# Fitting a minibinder to a bacterial response regulatory domain

The site on this bacterial response regulatory domain-containing protein poses a mixed chemical problem. Exposed hydrophobic side chains lie beside carboxylates on one helix, with a proline-containing loop nearby. A binder has to cover the greasy surface without leaving polar groups stripped of water and unpartnered.

Target sequence: MGQSKPIRPIAIVVEDDDIQREMLALMLEERNFDVLQCEDAETATLALKMRHPSLIITDINLVGKMDGVDLAYYAQQQSSNVRIIVISGHPLPRPLPPGAKFFTKPVYPAALLGEAAQ

Starting minibinder, 82 residues: LLLRVVKEAEKKAEANKDNPLLYFQKNFAKTYGKEVGDSDKAGADKLRRLFYYIAEQYSSSEKQRKDTLAATDKIFKAAAAQ

Modelled complex:
């Protein structure tokens, strides 16, 4: 029988609010992702370079110089295989990269997990 | 304290099956307990903030919001009294 566990997919969660960030991480951990939590886009760019995530979820409004839309474009340039989800409590300010998904807050587990599974 | 909060959240969800937010809170509490493992007081404080966030942002009615907030307060009061 399987003597080793399957490698858990890696997700990056980018959100500056610690409660919202933890909630997103818990949703993904329940589905067996290893989650890297980032408070800003700059930290997330380092995680993208050093790891091979299959998923990145980012809020648009972030501390620092990059917002979540900037980060989405960066993530697409780093890998064509990473799924990109962008969330916001506000209307989308400008177009996302092709294939990226947008959800308004509050984000429901069923919607998020359906996208993460694909 | 954290484990006591998880136990109280389970009791509240079971006692109020018509409120899905209590089930939602209970599931997050159980997952959180597995992931952090410790820091009983600090973990419980974060979990309280998460429960409030769920009550405020995920309620579909003012009644559900108020009922969920009241249940949250009772969960943490009961856990602290032990």

All structures and binding changes described here come from computation, and none was measured at the bench.

The binder starts with helices 2 and 3 across the target's hydrophobic patch of Ile19, Met23, Leu26 and Met27. Target Asp18, Glu22, Glu29 and Glu30 form an acidic rim, and the loop includes target Pro106, Val107 and Tyr108. Each design makes one substitution in the current lead and is compared with it.

## The hydrophobic patch and its surroundings

Y23S, on binder helix 2, is predicted to improve binding, and this design becomes the current lead. Neither tyrosine nor serine keeps a steady contact with the target. Elsewhere, binder Leu50 loses its contact with target Ile19, so the contacts do not explain the gain.

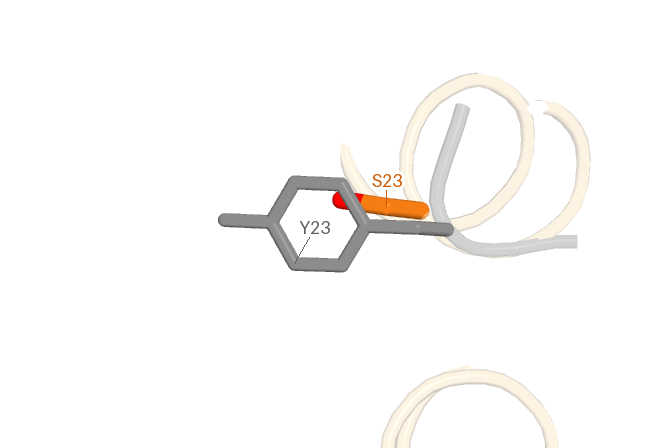
Y23S, with the old side chain gray and the new one orange; target residues, blue in the close-ups, are too distant to be drawn here. Here and below, any dashes link polar atoms that lie close in one sampled model; the discussion ignores those that don't recur across predictions.

K46L, on helix 3, brings a large predicted loss. Binder Lys46 lies against target Glu22 and forms a salt bridge with it, whereas the leucine design cannot be placed reliably on the target. Leucine offers hydrocarbon but no charge, which probably leaves the carboxylate without its partner.

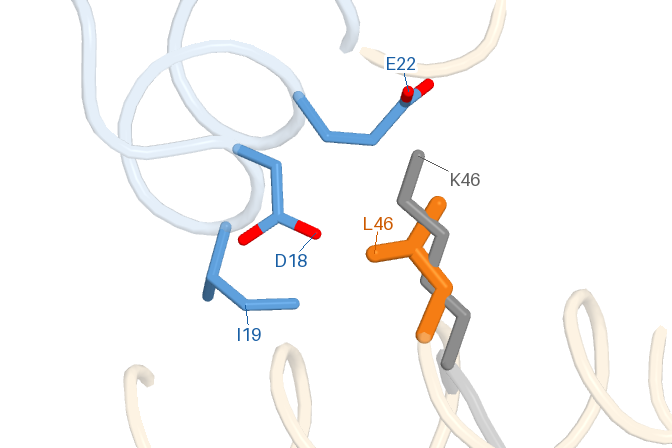
K46L laid onto the earlier design's pose, with target Asp18, Ile19 and Glu22.

With F28K, on helix 2, computed binding goes down sharply. Binder Phe28 covers target Met23, Leu26 and Met27, and with lysine no dependable arrangement of the complex emerges. The likely cost is burying a charge among nonpolar side chains.

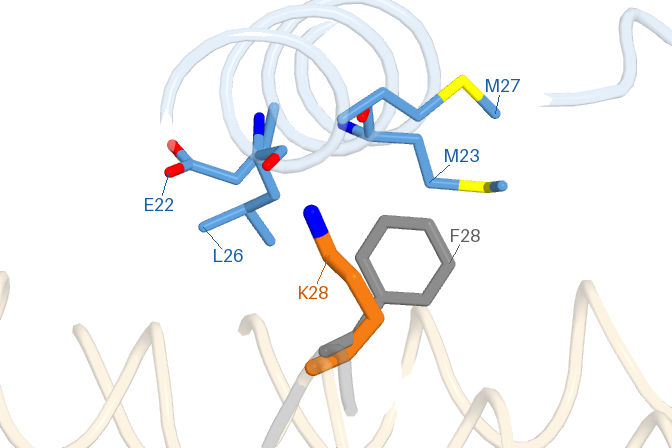
F28K laid onto the earlier design's pose, with target Glu22, Met23, Leu26 and Met27.

Y58F, on helix 3, is predicted to destabilize the complex severely. Binder Tyr58 rests against target Met23, Pro106, Val107 and Tyr108, and hydrogen bonds to the Val107 backbone. Phenylalanine removes only the hydroxyl, yet the binder's placement becomes uncertain, which suggests that this hydrogen bond helps hold it in register.

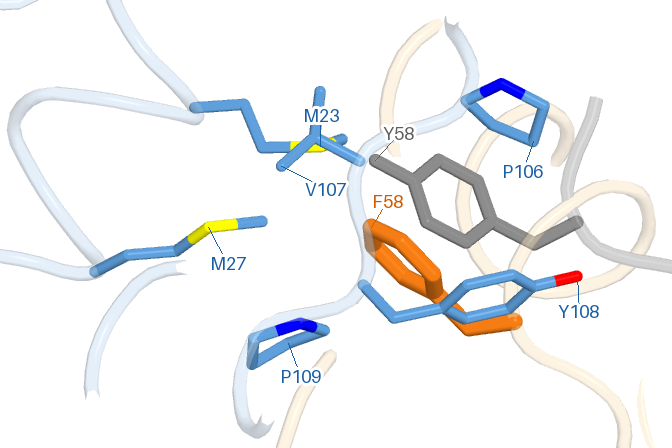
Y58F beside target Met23, Met27 and Pro106 through Pro109.

F24W, on helix 2, leaves computed binding about the same, so the current lead keeps Phe24. Tryptophan retains the contacts with target Met23 and Pro109 and reaches Met27, while binder Phe28 picks up target Glu30. There seems to be room for a larger ring, though touching more of the target earns nothing here.

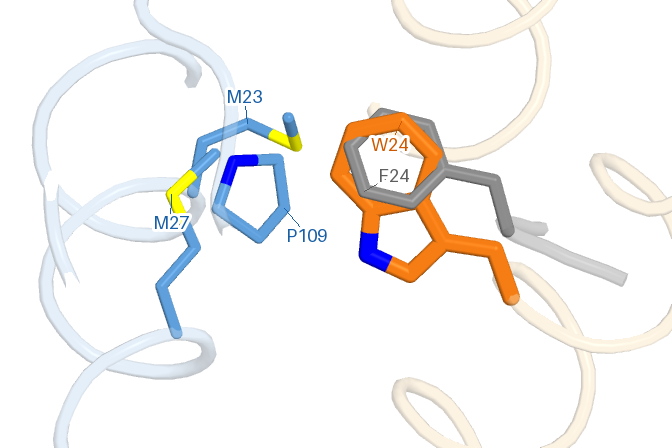
F24W with target Met23, Met27 and Pro109.

R49K, on helix 3, is predicted to impair binding. Binder Arg49 forms a salt bridge with target Asp18 and leans on Ile19. Lysine keeps the Ile19 contact but loses the bridge despite having the same charge, perhaps because its reach is shorter.

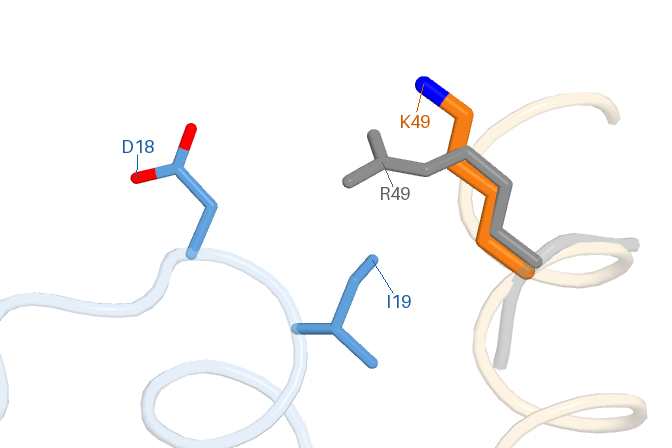
R49K with target Asp18 and Ile19.

Y58V produces a large predicted loss. Valine has neither the ring that binder Tyr58 lays against the target loop nor a hydroxyl for the backbone of target Val107, and the design finds no convincing position. A short, branched side chain probably cannot span the gap.

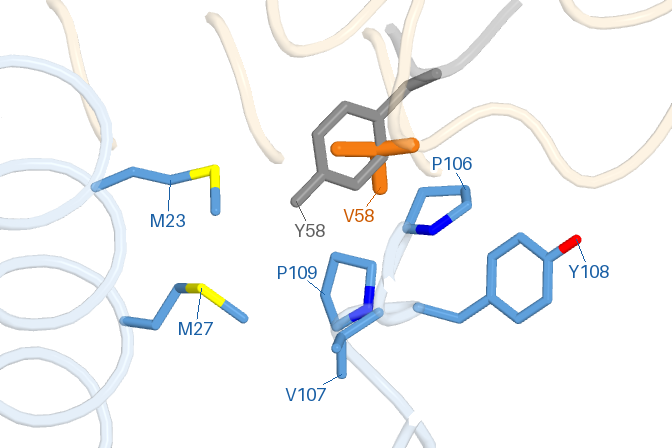
Y58V beside target Met23, Met27 and Pro106 through Pro109.

F28V produces a large predicted gain and joins Y23S in the current lead. Binder Val28 touches only target Met23, giving up the ring's contacts with Leu26 and Met27. Meanwhile, binder Leu50 gains target Ile19 and Glu22, and binder Tyr58 leaves target Met23. A smaller side chain may let the helices settle more comfortably, provided it stays nonpolar, which lysine does not.

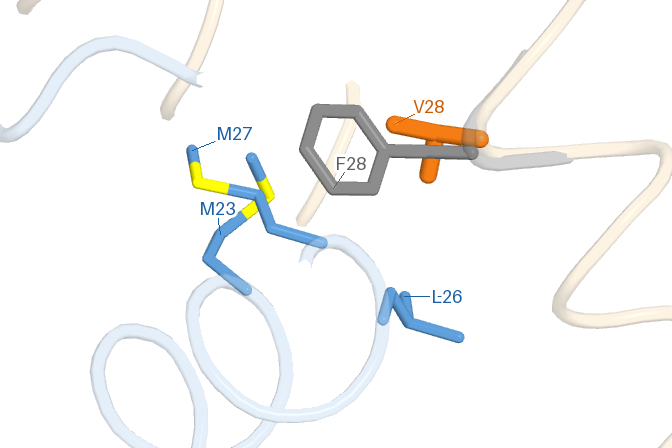
F28V with target Met23, Leu26 and Met27.

## The acidic rim

R49K, now made in the Val28 background, leaves predicted binding essentially unchanged and is not kept. Lysine again holds target Ile19 and loses the bridge to Asp18, but this time binder Lys46 pairs with that aspartate. This compensation may be why the same substitution costs less than it does with Phe28 in the binder.

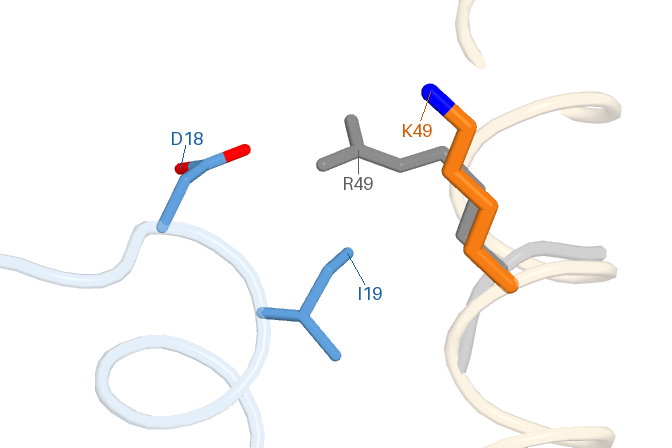
R49K in the Val28 background, with target Asp18 and Ile19.

E35R, on helix 2, is predicted to stabilize the complex and is carried forward. Binder Glu35 sits against target Glu29, putting like charges together. Arginine instead forms salt bridges with target Glu22 and Glu29. Turning repulsion into attraction plausibly outweighs the loss of contact between binder Tyr32 and target Glu22.

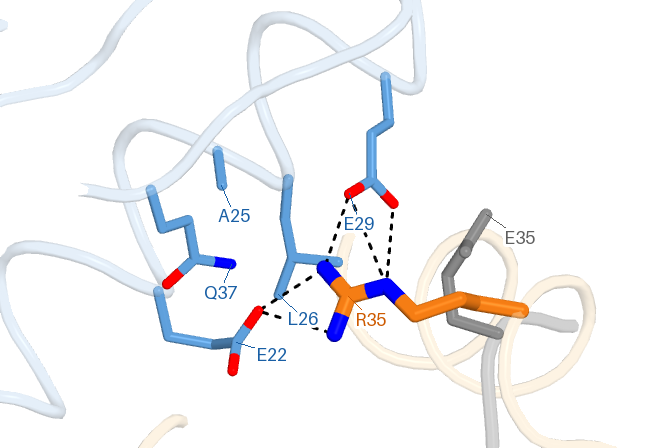
E35R with target Glu22, Ala25, Leu26, Glu29 and Gln37.

## Binder helix 3 around target Ile19

Computed binding goes down with Y53S. Binder Tyr53 spreads over target Ile19, Gln20 and Met23, while serine only grazes Ile19 and Met23. Binder Val28 also loses its hold on target Met23. The small polar side chain probably leaves too much of the patch uncovered.

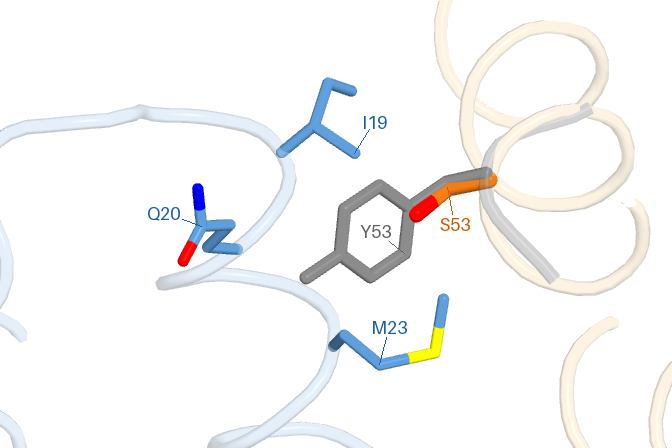
Y53S with target Ile19, Gln20 and Met23.

L50K is predicted to impair binding greatly. Binder Leu50 nestles against target Ile19, Glu22 and Met23, and the lysine design has no well-defined docking position. Although target acids are nearby, the amino group would probably have to shed water among hydrophobic neighbors.

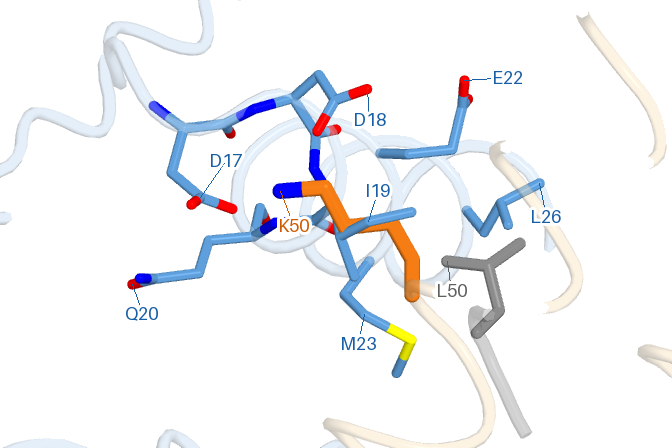
L50K laid onto the earlier design's pose, with target residues including Asp18, Ile19, Glu22 and Met23.

R49Y gives a predicted loss. Tyrosine keeps the contact with target Ile19 but cannot form arginine's salt bridge to Asp18. Binder Lys46 again pairs with that aspartate, so its help alone appears insufficient. A positive charge at binder position 49 may matter even without a direct bridge.

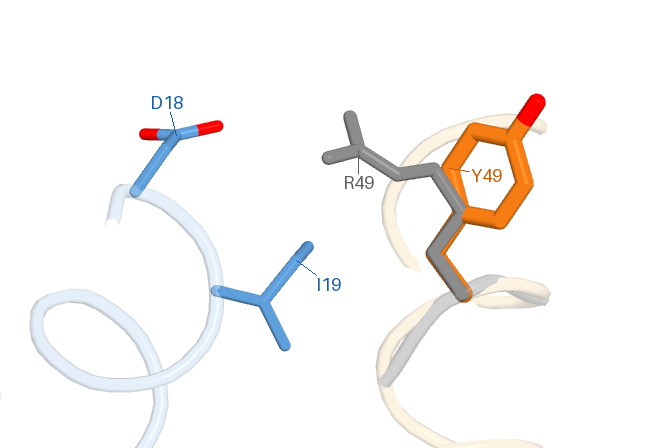
R49Y with target Asp18 and Ile19.

R49K, in the current lead that now carries Arg35, makes no appreciable difference to computed binding, and Arg49 stays. Lysine touches target Ile19, and the bridge to target Asp18 passes to binder Lys46. Taken together, these designs suggest that arginine can be replaced when the position stays positive and Lys46 also takes over the aspartate.

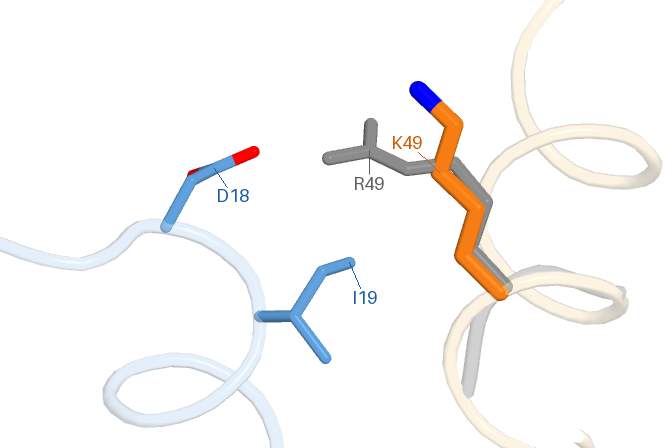
R49K in the Arg35 background, with target Asp18 and Ile19.

## The target loop and neighboring methionines

Y58I is predicted to destabilize the complex strongly. Isoleucine touches target Met23 and Tyr108 but gives up Pro106, Val107 and the backbone hydrogen bond. Contacts shift along helix 2 as well: binder Asn27 hydrogen bonds to target Glu30 and binder Tyr32 regains target Glu22, while binder Val28 and Thr31 lose target Met23 and Glu29, respectively. Like phenylalanine and valine, isoleucine lacks the hydroxyl, the simplest explanation for their shared outcome.

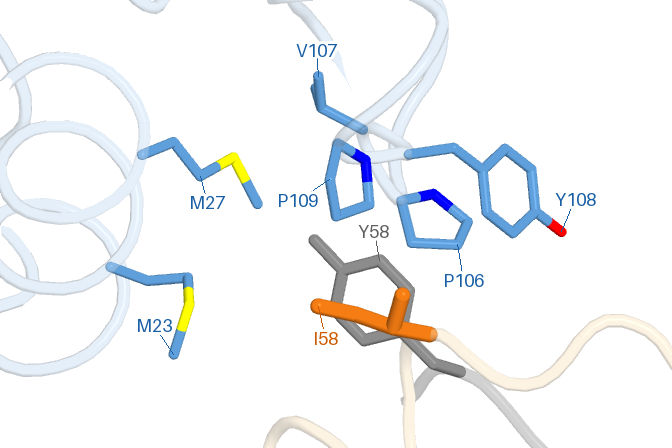
Y58I beside target Met23, Met27 and Pro106 through Pro109.

With F24V, computed binding goes down. In the current lead, Phe24 lies across target Met23, Met27 and Pro109, whereas valine merely brushes Met23 and Pro109. Binder Tyr58 picks up those same partners of the lost ring but stops packing against target Val107. Since tryptophan is tolerated, position 24 seems to need bulk.

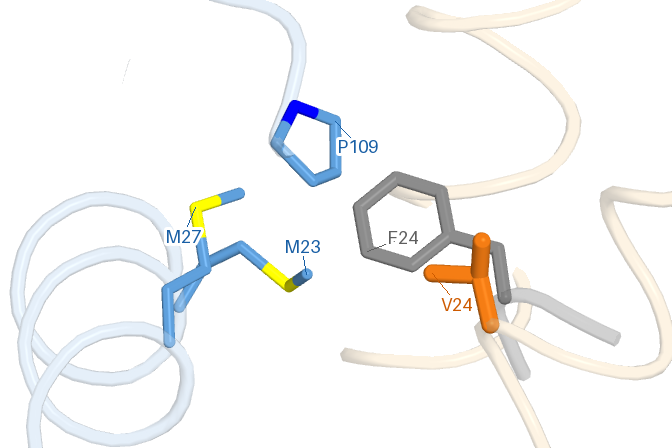
F24V with target Met23, Met27 and Pro109.

## The interface as a whole

The best design combines Y23S, F28V and E35R. It shows a large predicted gain over the start, and its interface is modelled with confidence.

Final sequence: LLLRVVKEAEKKAEANKDNPLLSFQKNVAKTYGKRVGDSDKAGADKLRRLFYYIAEQYSSSEKQRKDTLAATDKIFKAAAAQ

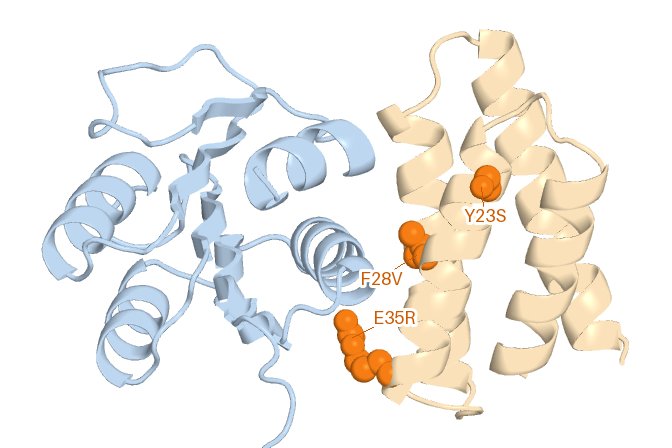
The whole final complex, with the target pale blue, the binder pale orange and the side chains that differ from the start as orange spheres.

The predictions favor a nonpolar center fitted around target Met23 and Ile19. On the binder, that means a large aromatic residue at 24, leucine at 50 and tyrosine at 53, with compact valine preferred to phenylalanine at 28. At the target loop they favor binder Tyr58, probably for its hydrogen bond to the backbone of target Val107.

Around this center they favor positive charge: binder Lys46 facing target Glu22, binder Arg35 facing target Glu22 and Glu29, and binder Arg49 facing target Asp18. Lysine serves at 49 only in some backgrounds. Serine is preferred to tyrosine at binder position 23, for reasons the contacts leave open.

By the same predictions, a binder should avoid lysine in the hydrophobic center at 28 or 50, an acid at 35, uncharged replacements at 46 or 49, small side chains at 24 or 53, and loss of the tyrosine hydroxyl at 58.